Editing a minibinder against a Neisseria DUF306 protein

A tryptophan flanked by two aspartates, almost at the end of the chain, is the most distinctive residue of this site. It belongs to our target, a DUF306 domain-containing protein from Neisseria, and the design we set against it is a helical minibinder of 70 residues.

The target sequence, which may be one domain of the protein: MKTWIALSASTLVLMTGCFASPAKPQPEAVKPQAEQPAPSGVTLKRVWMLSGLEGFTRQQLVAARAEMDLRTLPRVNAYMGCNRLMLSAGSVTDEKISFGNVASTRMYCDKNMALEQAFAERIAGTFTYRIEGHKLVLRDASGREMHFVAQDWD

The starting binder: GKKEEAADLIIKAAEKLLKEEQPNAQNVRFILIEIKEMIDEVDNEDAKKLKKLYKKLKKLEKEVERREAQ

In silico complex, binder last:
């Protein structure tokens, strides 16, 4: 099996002409993500408004002004409508983040205690995360998700 | 399509809030979240409009919250 010299011949016909105005080089459109500089930057280190938590309607989250502040990782501050919540991230990678247990101030509130307690219980642990533009999704080991949107554009 | 219709509804809701004499802070925040949920799924023209509305609504939210805290 000797396909040695063939090179020279292909010469002419090379279709060269045929492919000159090619079937359209795959437009860099396929690389639209080139515009996603994401890495650094973090897009993770933002203030995240909680937009989805199992067991609560979006109206409840809005009324509580629920949010989590990741700008100062590994320190984390959150607010679910009653106490100020403080926790630490234990590890952070490009795809995973873990949180320790929540410490809080000790107020009683007529509203949002259930939301605050649910968040404190669900946030402790390890999550995979993904960021798509201005959206953050944390998924825990049971497959349940918490959804957030970034408060600012940058 | 459905995404364009959703964007139009949110734009109209945002514009209505900006014209209200006494907007509800919770309604403003709800629209802020809706804008962020859709912003990456709409065309560039709608995205520019929604981003402008978001900035105006965020200022409105802070003003309403400050007023309600007094």
């Amino acid at each position: 099996m000797k396909t040695w010299i063939a090179l020279s011949a292909s010469t002419l016909v090379l279709m060269t002409g045929c492919f000159a105005s090619p079937a359209k080089p795959q437009p860099e459109a396929v690389k639209p993500q080139a515009e996603q500089p994401a890495p650094s930057g973090v897009t993770l280190k933002r203030v995240w408004m909680l937009s989805g938590l199992e067991g609560f309607t979006r109206q409840q989250l809005v009324a509580a002004r629920a949010e989590m502040d990741l700008r100062t990782l590994p320190r984390v501050n959150a607010y679910m409508g009653c106490n100020r919540l403080m926790l630490s991230a234990g590890s952070v990678t490009d795809e995973k983040i873990s949180f320790g247990n929540v410490a809080s101030t000790r107020m009683y509130c007529d509203k949002n205690m259930a939301l605050e307690q649910a968040f404190a219980e669900r946030i402790a642990g390890t999550f995979t995360y993904r960021i798509e533009g201005h959206k953050l999704v944390l998924r825990d080991a049971s497959g349940r998700e918490m959804h957030f949107v970034a408060q600012d554009w940058d | 399509g459905k995404k364009e219709e959703a964007a139009d509804l949110i734009i109209k809701a945002a514009e209505k809030l900006l014209k209200e004499e006494q907007p509800n802070a919770q309604n403003v925040r709800f629209i802020l979240i809706e804008i962020k949920e859709m912003i990456d799924e709409v065309d560039n023209e709608d995205a520019k409009k929604l981003k402008k509305l978001y900035k105006k609504l965020k200022k409105l939210e802070k003003e309403v919250e400050r007023r309600e805290a007094q």

Every structure and effect described here is computed by a model, and none is measured. Each trial edits the parent sequence, meaning the best binder so far, and is compared with it.

Trial 1 is Q26R, in the binder's second helix. The starting design has no reliable placement on the target, so Q26 has no contacts to report. The predicted verdict is detrimental. The arginine variant cannot be placed either, which leaves the cause unknown.

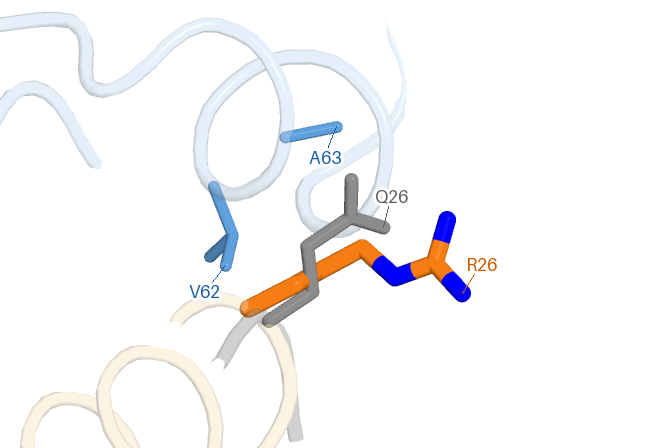
Q26R near target V62 and A63, with the old side chain in gray, the new one in orange and target residues in blue. Dashes in these pictures mark polar contacts in a single prediction; the text goes by what most predictions agree on, which may be fewer bonds.

Trial 2, K51L, swaps a third-helix lysine with no assigned partner for a hydrophobic residue. In terms of predicted binding, it is a step backward from the parent sequence. The pose remains uncertain and offers no explanation.

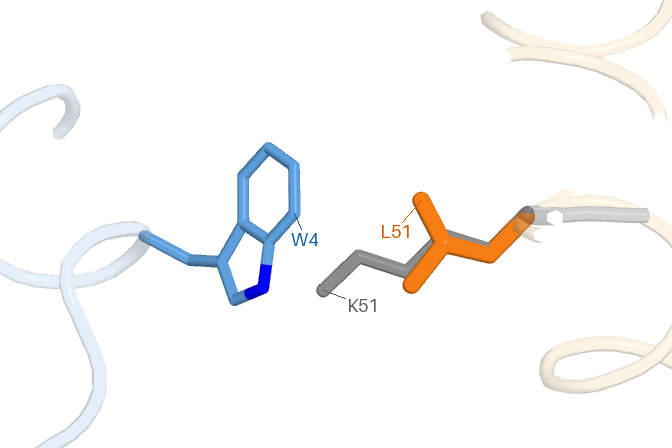
K51L and target W4, with the old binder laid onto the new pose.

Trial 3, E37W, puts a large aromatic ring in place of a second-helix glutamate, whose contacts are likewise unknown. Against the target, it is expected to make for a worse binder. Again there is no dependable structure to interpret.

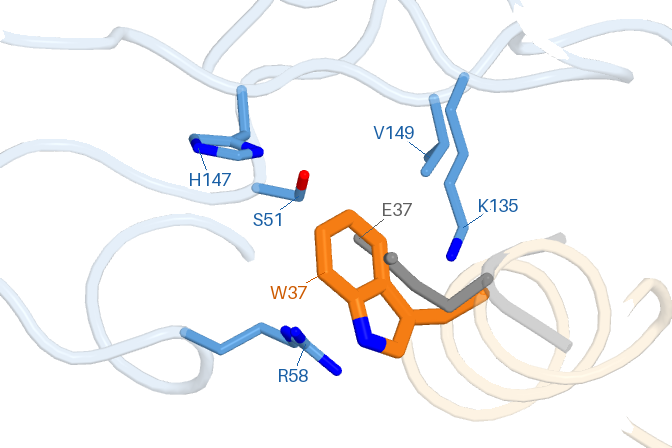
E37W with target S51, R58, K135, H147 and V149.

Trial 4, Q26N+I33M+I39P, changes three second-helix residues of the still unplaced binder. Modelled engagement of the target persists about unchanged, and the starting design stays the parent. In the variant, N26 rests against target A63, M33 meets target S51, R58 and V62, and P39 grazes target K135. Proline can disrupt a helix and might offset a gain elsewhere, but this trial cannot separate the edits.

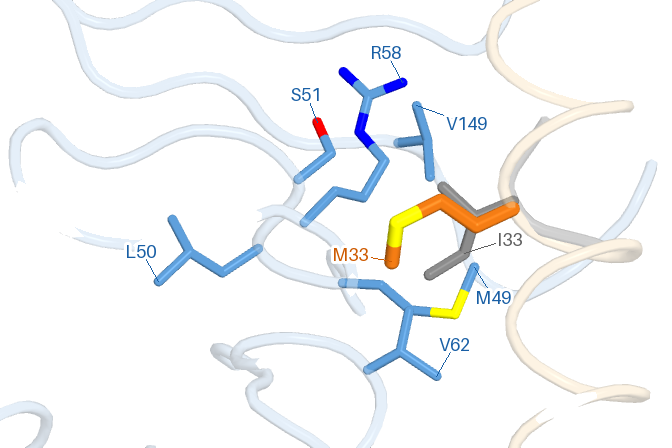
I33M near target S51, R58 and V62, with the old binder laid onto the new pose.

Trial 5 is K36M, at a second-helix lysine with no established contacts. Applied to this binder, it yields far tighter predicted binding and is carried forward. There is now a credible pose, with M36 nestled against target H134, V149, D152 and W153. Methionine is about as long and flexible as lysine but has no charge, so it can probably lie among the valine and the rings without the cost of stripping water from an ion.

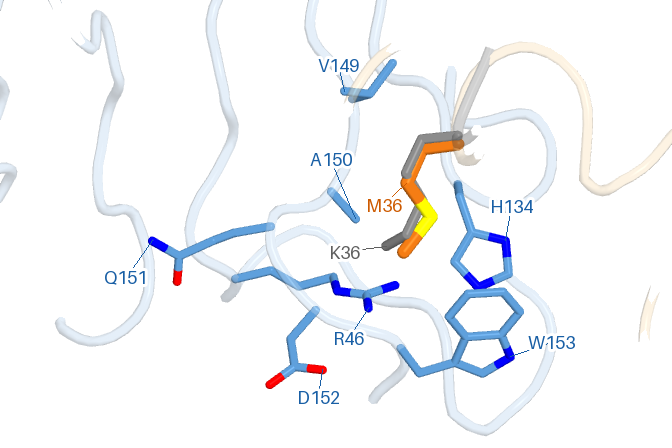
K36M among target H134, V149, D152 and W153.

Trial 6 is M36Y+L50I+Y54R. In the parent, M36 occupies that patch, while in the third helix binder L50 brushes target W153, and Y54 lies against target Q151 and W153 and hydrogen bonds to the Q151 backbone. Per the model, binding moves sharply downward, and the pose becomes unreliable. Tyrosine may be too bulky for position 36, or arginine may suit position 54 poorly, but no single edit can be blamed.

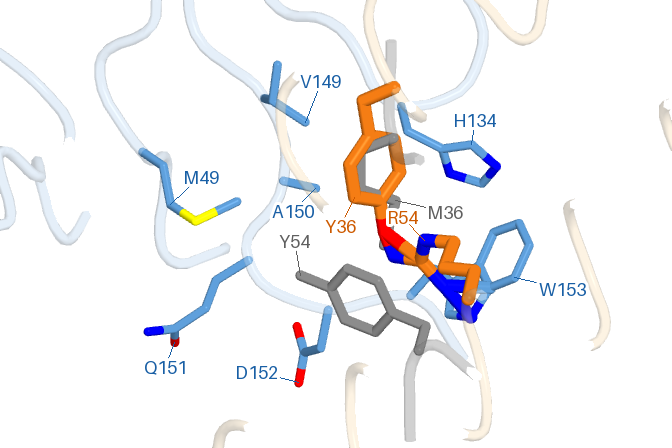
M36Y and Y54R with target H134, V149, Q151 and W153.

Trial 7, Y54I, changes only the tyrosine that touches target Q151 and W153. The computed verdict is strongly detrimental. Isoleucine still reaches W153 but lets go of Q151. Elsewhere, binder I39 and D40 lose contacts with the target loop at G133 and H134, while binder E37 and D40 pick up target K135. The branched side chain may be shifting how the whole binder sits.

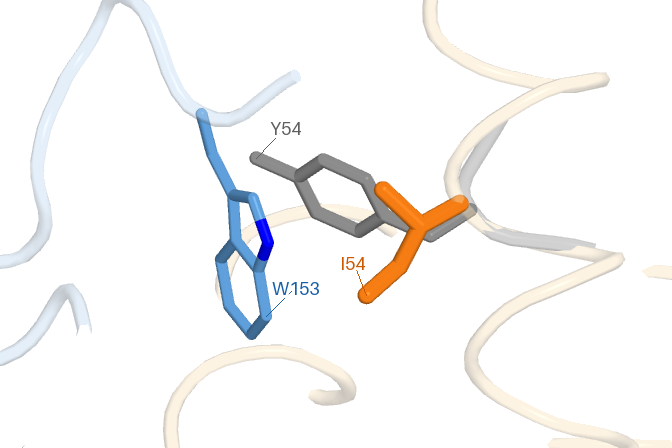
Y54I beside target W153, with the old binder laid onto the new pose.

Trial 8, Q26N, shortens a glutamine that leans on target A63. In terms of predicted binding, it is an improvement, and it joins the parent sequence. N26 touches target V62 and hydrogen bonds to target R65. The amide is the same but sits one carbon closer to the helix, which seems to position it better for the arginine.

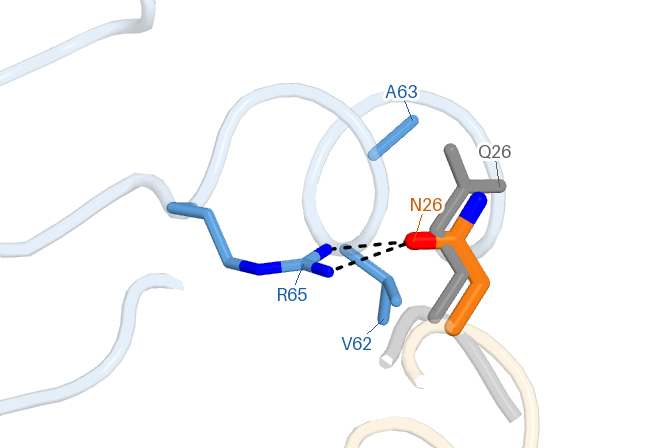
Q26N with target V62, A63 and R65.

Trial 9, E34D, shortens a second-helix acid that forms a salt bridge with target R58. In the model it makes for an essentially unchanged binder and is not kept. Aspartate forms the same bridge, probably because the long, flexible arginine can reach either acid.

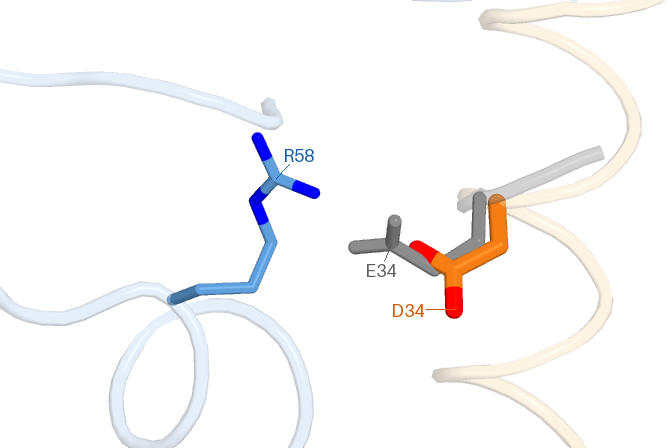
E34D beside target R58.

Trial 10, Y54D, returns to the tyrosine that bonds to the target's Q151 backbone and lies against W153. Predicted engagement holds at about the same level, and the parent keeps tyrosine. Aspartate touches W153 and loses the hydrogen bond, just as isoleucine does, so that bond alone cannot explain trial 7. Here binder D40 stays on the target's H134 loop, which may matter, although the parent now also carries N26.

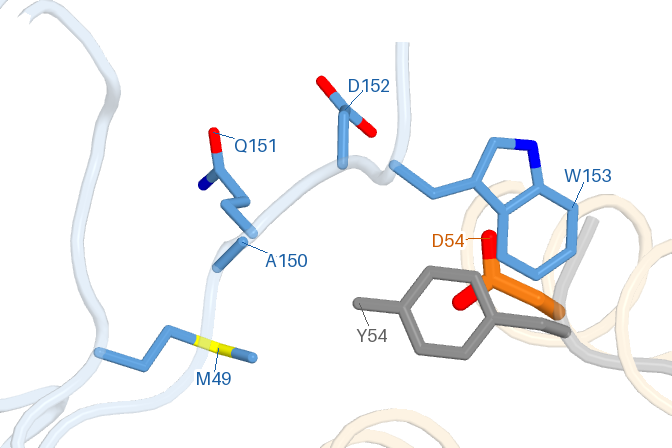
Y54D near target Q151, D152 and W153.

Trial 11, F30A, removes a second-helix ring that rests on target R58, Q59 and V62. The edit yields a tighter binder in the prediction and is adopted. Alanine touches only V62, but farther along, binder I35 gains contact with target W153 and binder D40 with target H134. The ring may have been propping the helix away from a better fit: a side chain can touch plenty of surface and still be in the way.

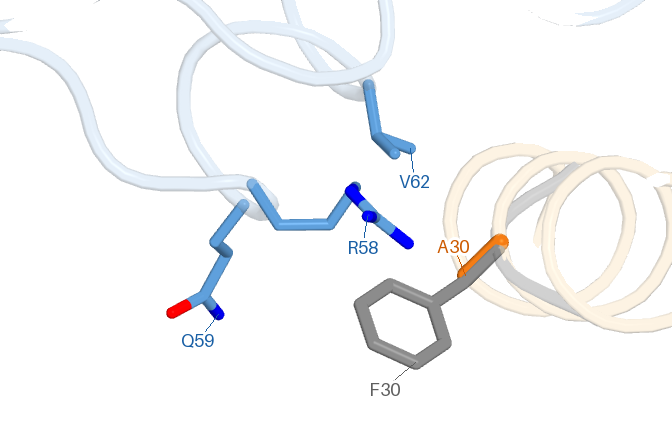
F30A with target R58, Q59 and V62.

Trial 12 is R29K. This second-helix arginine lies along target M49, V62 and R65, hydrogen bonds to the backbone of target A66 and pairs with target E67. Per the model, binding moves downward. Lysine keeps the packing but makes neither polar link. Its single amino group apparently cannot stand in for arginine's broad, forked tip in this parent.

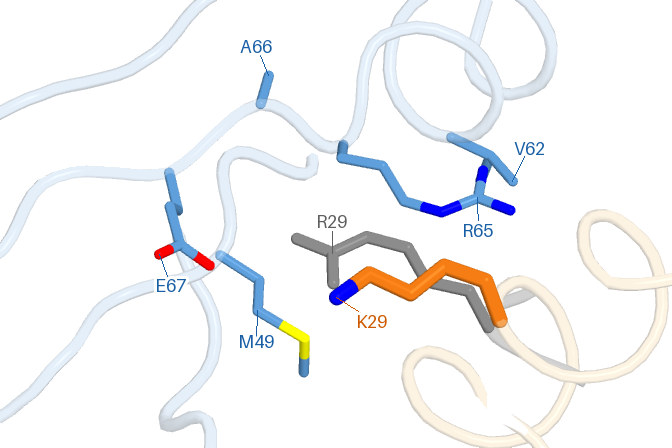
R29K with target M49, V62, R65, A66 and E67.

Trial 13, Q22K, adds a charge at a binder loop position with no lasting target contact. The predicted verdict is inconsequential, so the parent stands. Lysine finds no steady partner either, the likely reason so little changes.

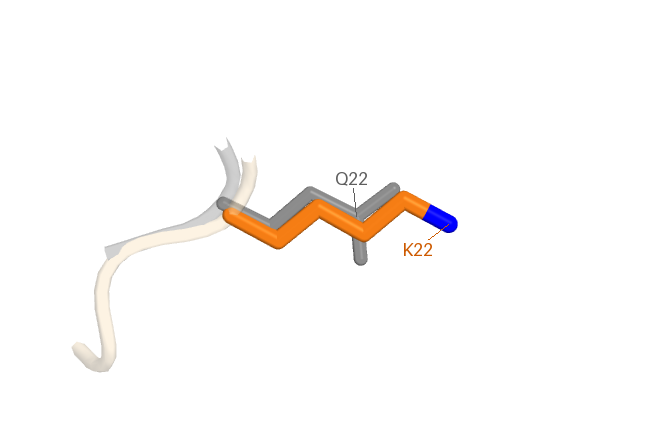
Q22K, with no target residue close enough to be drawn.

Trial 14, A30E, replaces the alanine next to target V62 with an acid. In terms of computed binding, it is neither a gain nor a loss, and alanine stays. Glutamate touches target V62 and R58 and forms a salt bridge with the latter. Surface salt bridges often do little more than repay the cost of displacing water, as may happen here.

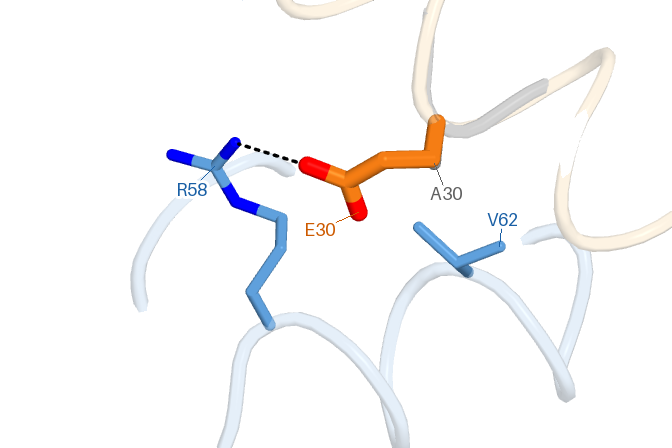
A30E with target R58 and V62.

Trial 15, L50F, enlarges the binder leucine that skims target W153. It is predicted to yield a binder equivalent to the parent sequence and is left behind. Phenylalanine also makes only glancing contact, which suggests that its ring is poorly placed to stack on the tryptophan.

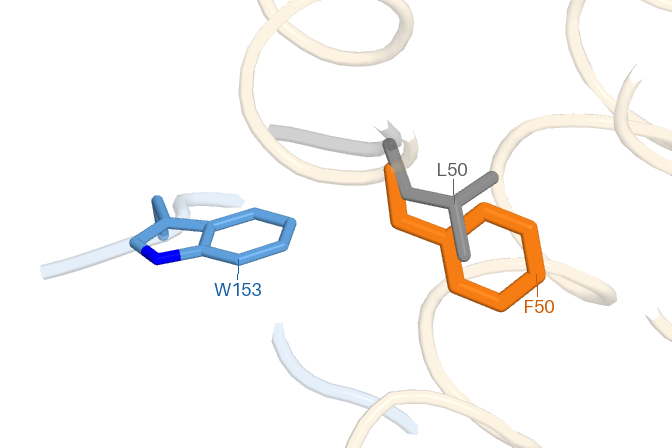
Binder edit L50F beside target W153.

Trial 16 is I33Y+K52P+V64A. Binder I33 sits against target M49, R58 and V149, while K52 and V64, in the third helix, have no consistent target contact. Per the model, binding moves upward, and all three edits are carried forward. Y33 keeps isoleucine's partners, adds target L50, S51 and V62, and hydrogen bonds to the backbone of target L50. Nearby, binder R29 comes off target M49. A ring with a hydroxyl tip suits a greasy surface with an available backbone group, and P52 and A64 still lack steady contacts. Tyrosine is therefore a plausible contributor, but no variant isolates it.

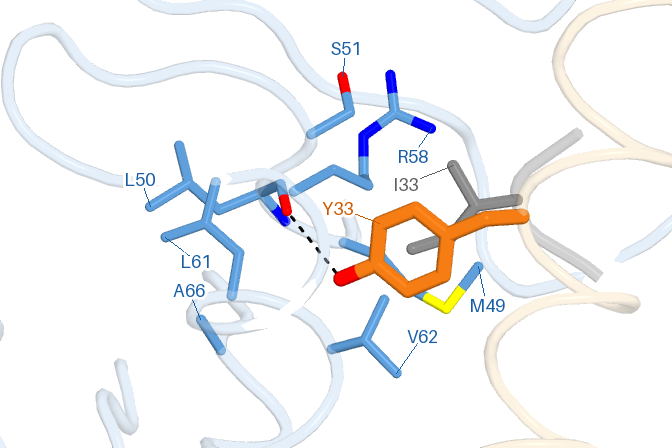
I33Y among target M49, L50, S51, R58 and V62.

Trial 17 is A25L+N26D+L50P. In the parent, A25 just reaches target R65, N26 bonds to that arginine and touches target A63, and binder L50 now rests on target W153. The predicted verdict is severely detrimental, with no trustworthy pose left. Proline might distort the third helix, or the other edits might upset the fit near R65, but their effects cannot be told apart.

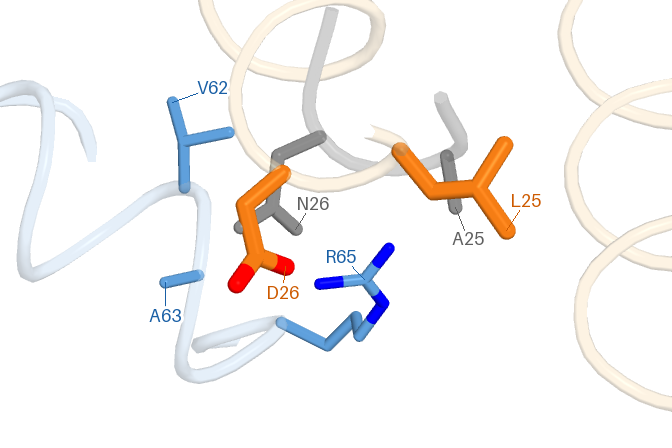
N26D and A25L near target V62, A63 and R65, with the variant laid onto the earlier design's pose.

Trial 18 repeats R29K on the current parent, where R29 touches target V62 and R65 and pairs with target E67. In terms of predicted binding, it comes out about level, and arginine stays. Lysine keeps the packing and loses the salt bridge. Unlike in trial 12, there is no hydrogen bond to target A66 to give up, and R29 sits close to the like charge of target R65. Either could make arginine less valuable in this setting.

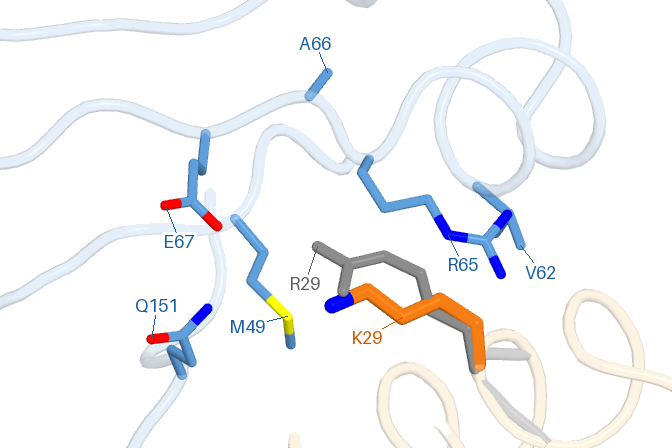
R29K near target V62, R65, A66 and E67.

Trial 19, R29V, replaces that same arginine, the partner of target E67, with a small uncharged residue. It is expected to make for a largely unchanged binder and is not adopted. Valine still touches target V62 and R65, so modest packing seems to be enough at this position in this parent.

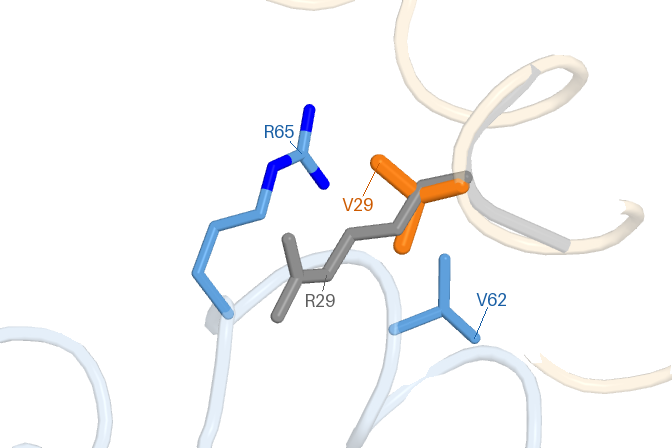
R29V with target V62 and R65, with the old binder laid onto the new pose.

The best design overall comes from trial 16 and carries Q26N+F30A+I33Y+K36M+K52P+V64A. It is predicted to bind far better than the start, with a confidently modelled interface.

The final sequence: GKKEEAADLIIKAAEKLLKEEQPNANNVRAILYEIMEMIDEVDNEDAKKLKPLYKKLKKLEKEAERREAQ

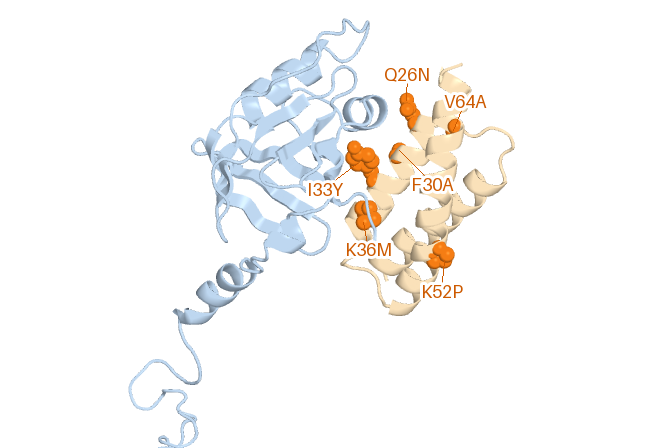
The whole final complex, with the target in pale blue, the binder in pale orange and the side chains that differ from the start as orange spheres.

What the predictions favor against this target is a helix with two well-fitted, largely nonpolar anchors. Methionine at binder position 36, against target H134, V149, A150 and W153, has the clearest support. Tyrosine at 33 covers the patch around target M49 and V62 and bonds to the backbone there, though it is tested only alongside other edits. On the same helix, asparagine at 26 offers a short hydrogen-bonding partner for target R65, and position 30 does better with alanine than with phenylalanine, while tolerating glutamate.

Around those anchors, binder I39, L50, K51 and Y54 gather about target W153, and binder D40 hydrogen bonds to target H134. Opposite charges line the rim: binder E37 meets target R58, binder K51 and K58 meet target D154 and D152, and binder E61 and E65 meet target R65. Most of these pairs are never tested individually, and neither adding a salt bridge at 30 nor removing the one at 29 from the final design changes predicted binding much.

The predictions argue against lysine at 36 and isoleucine at 54, and against the combinations M36Y+L50I+Y54R and A25L+N26D+L50P. They also favor rechecking an edit whenever its neighbors change, since lysine at 29 is costly in one parent and tolerated in another.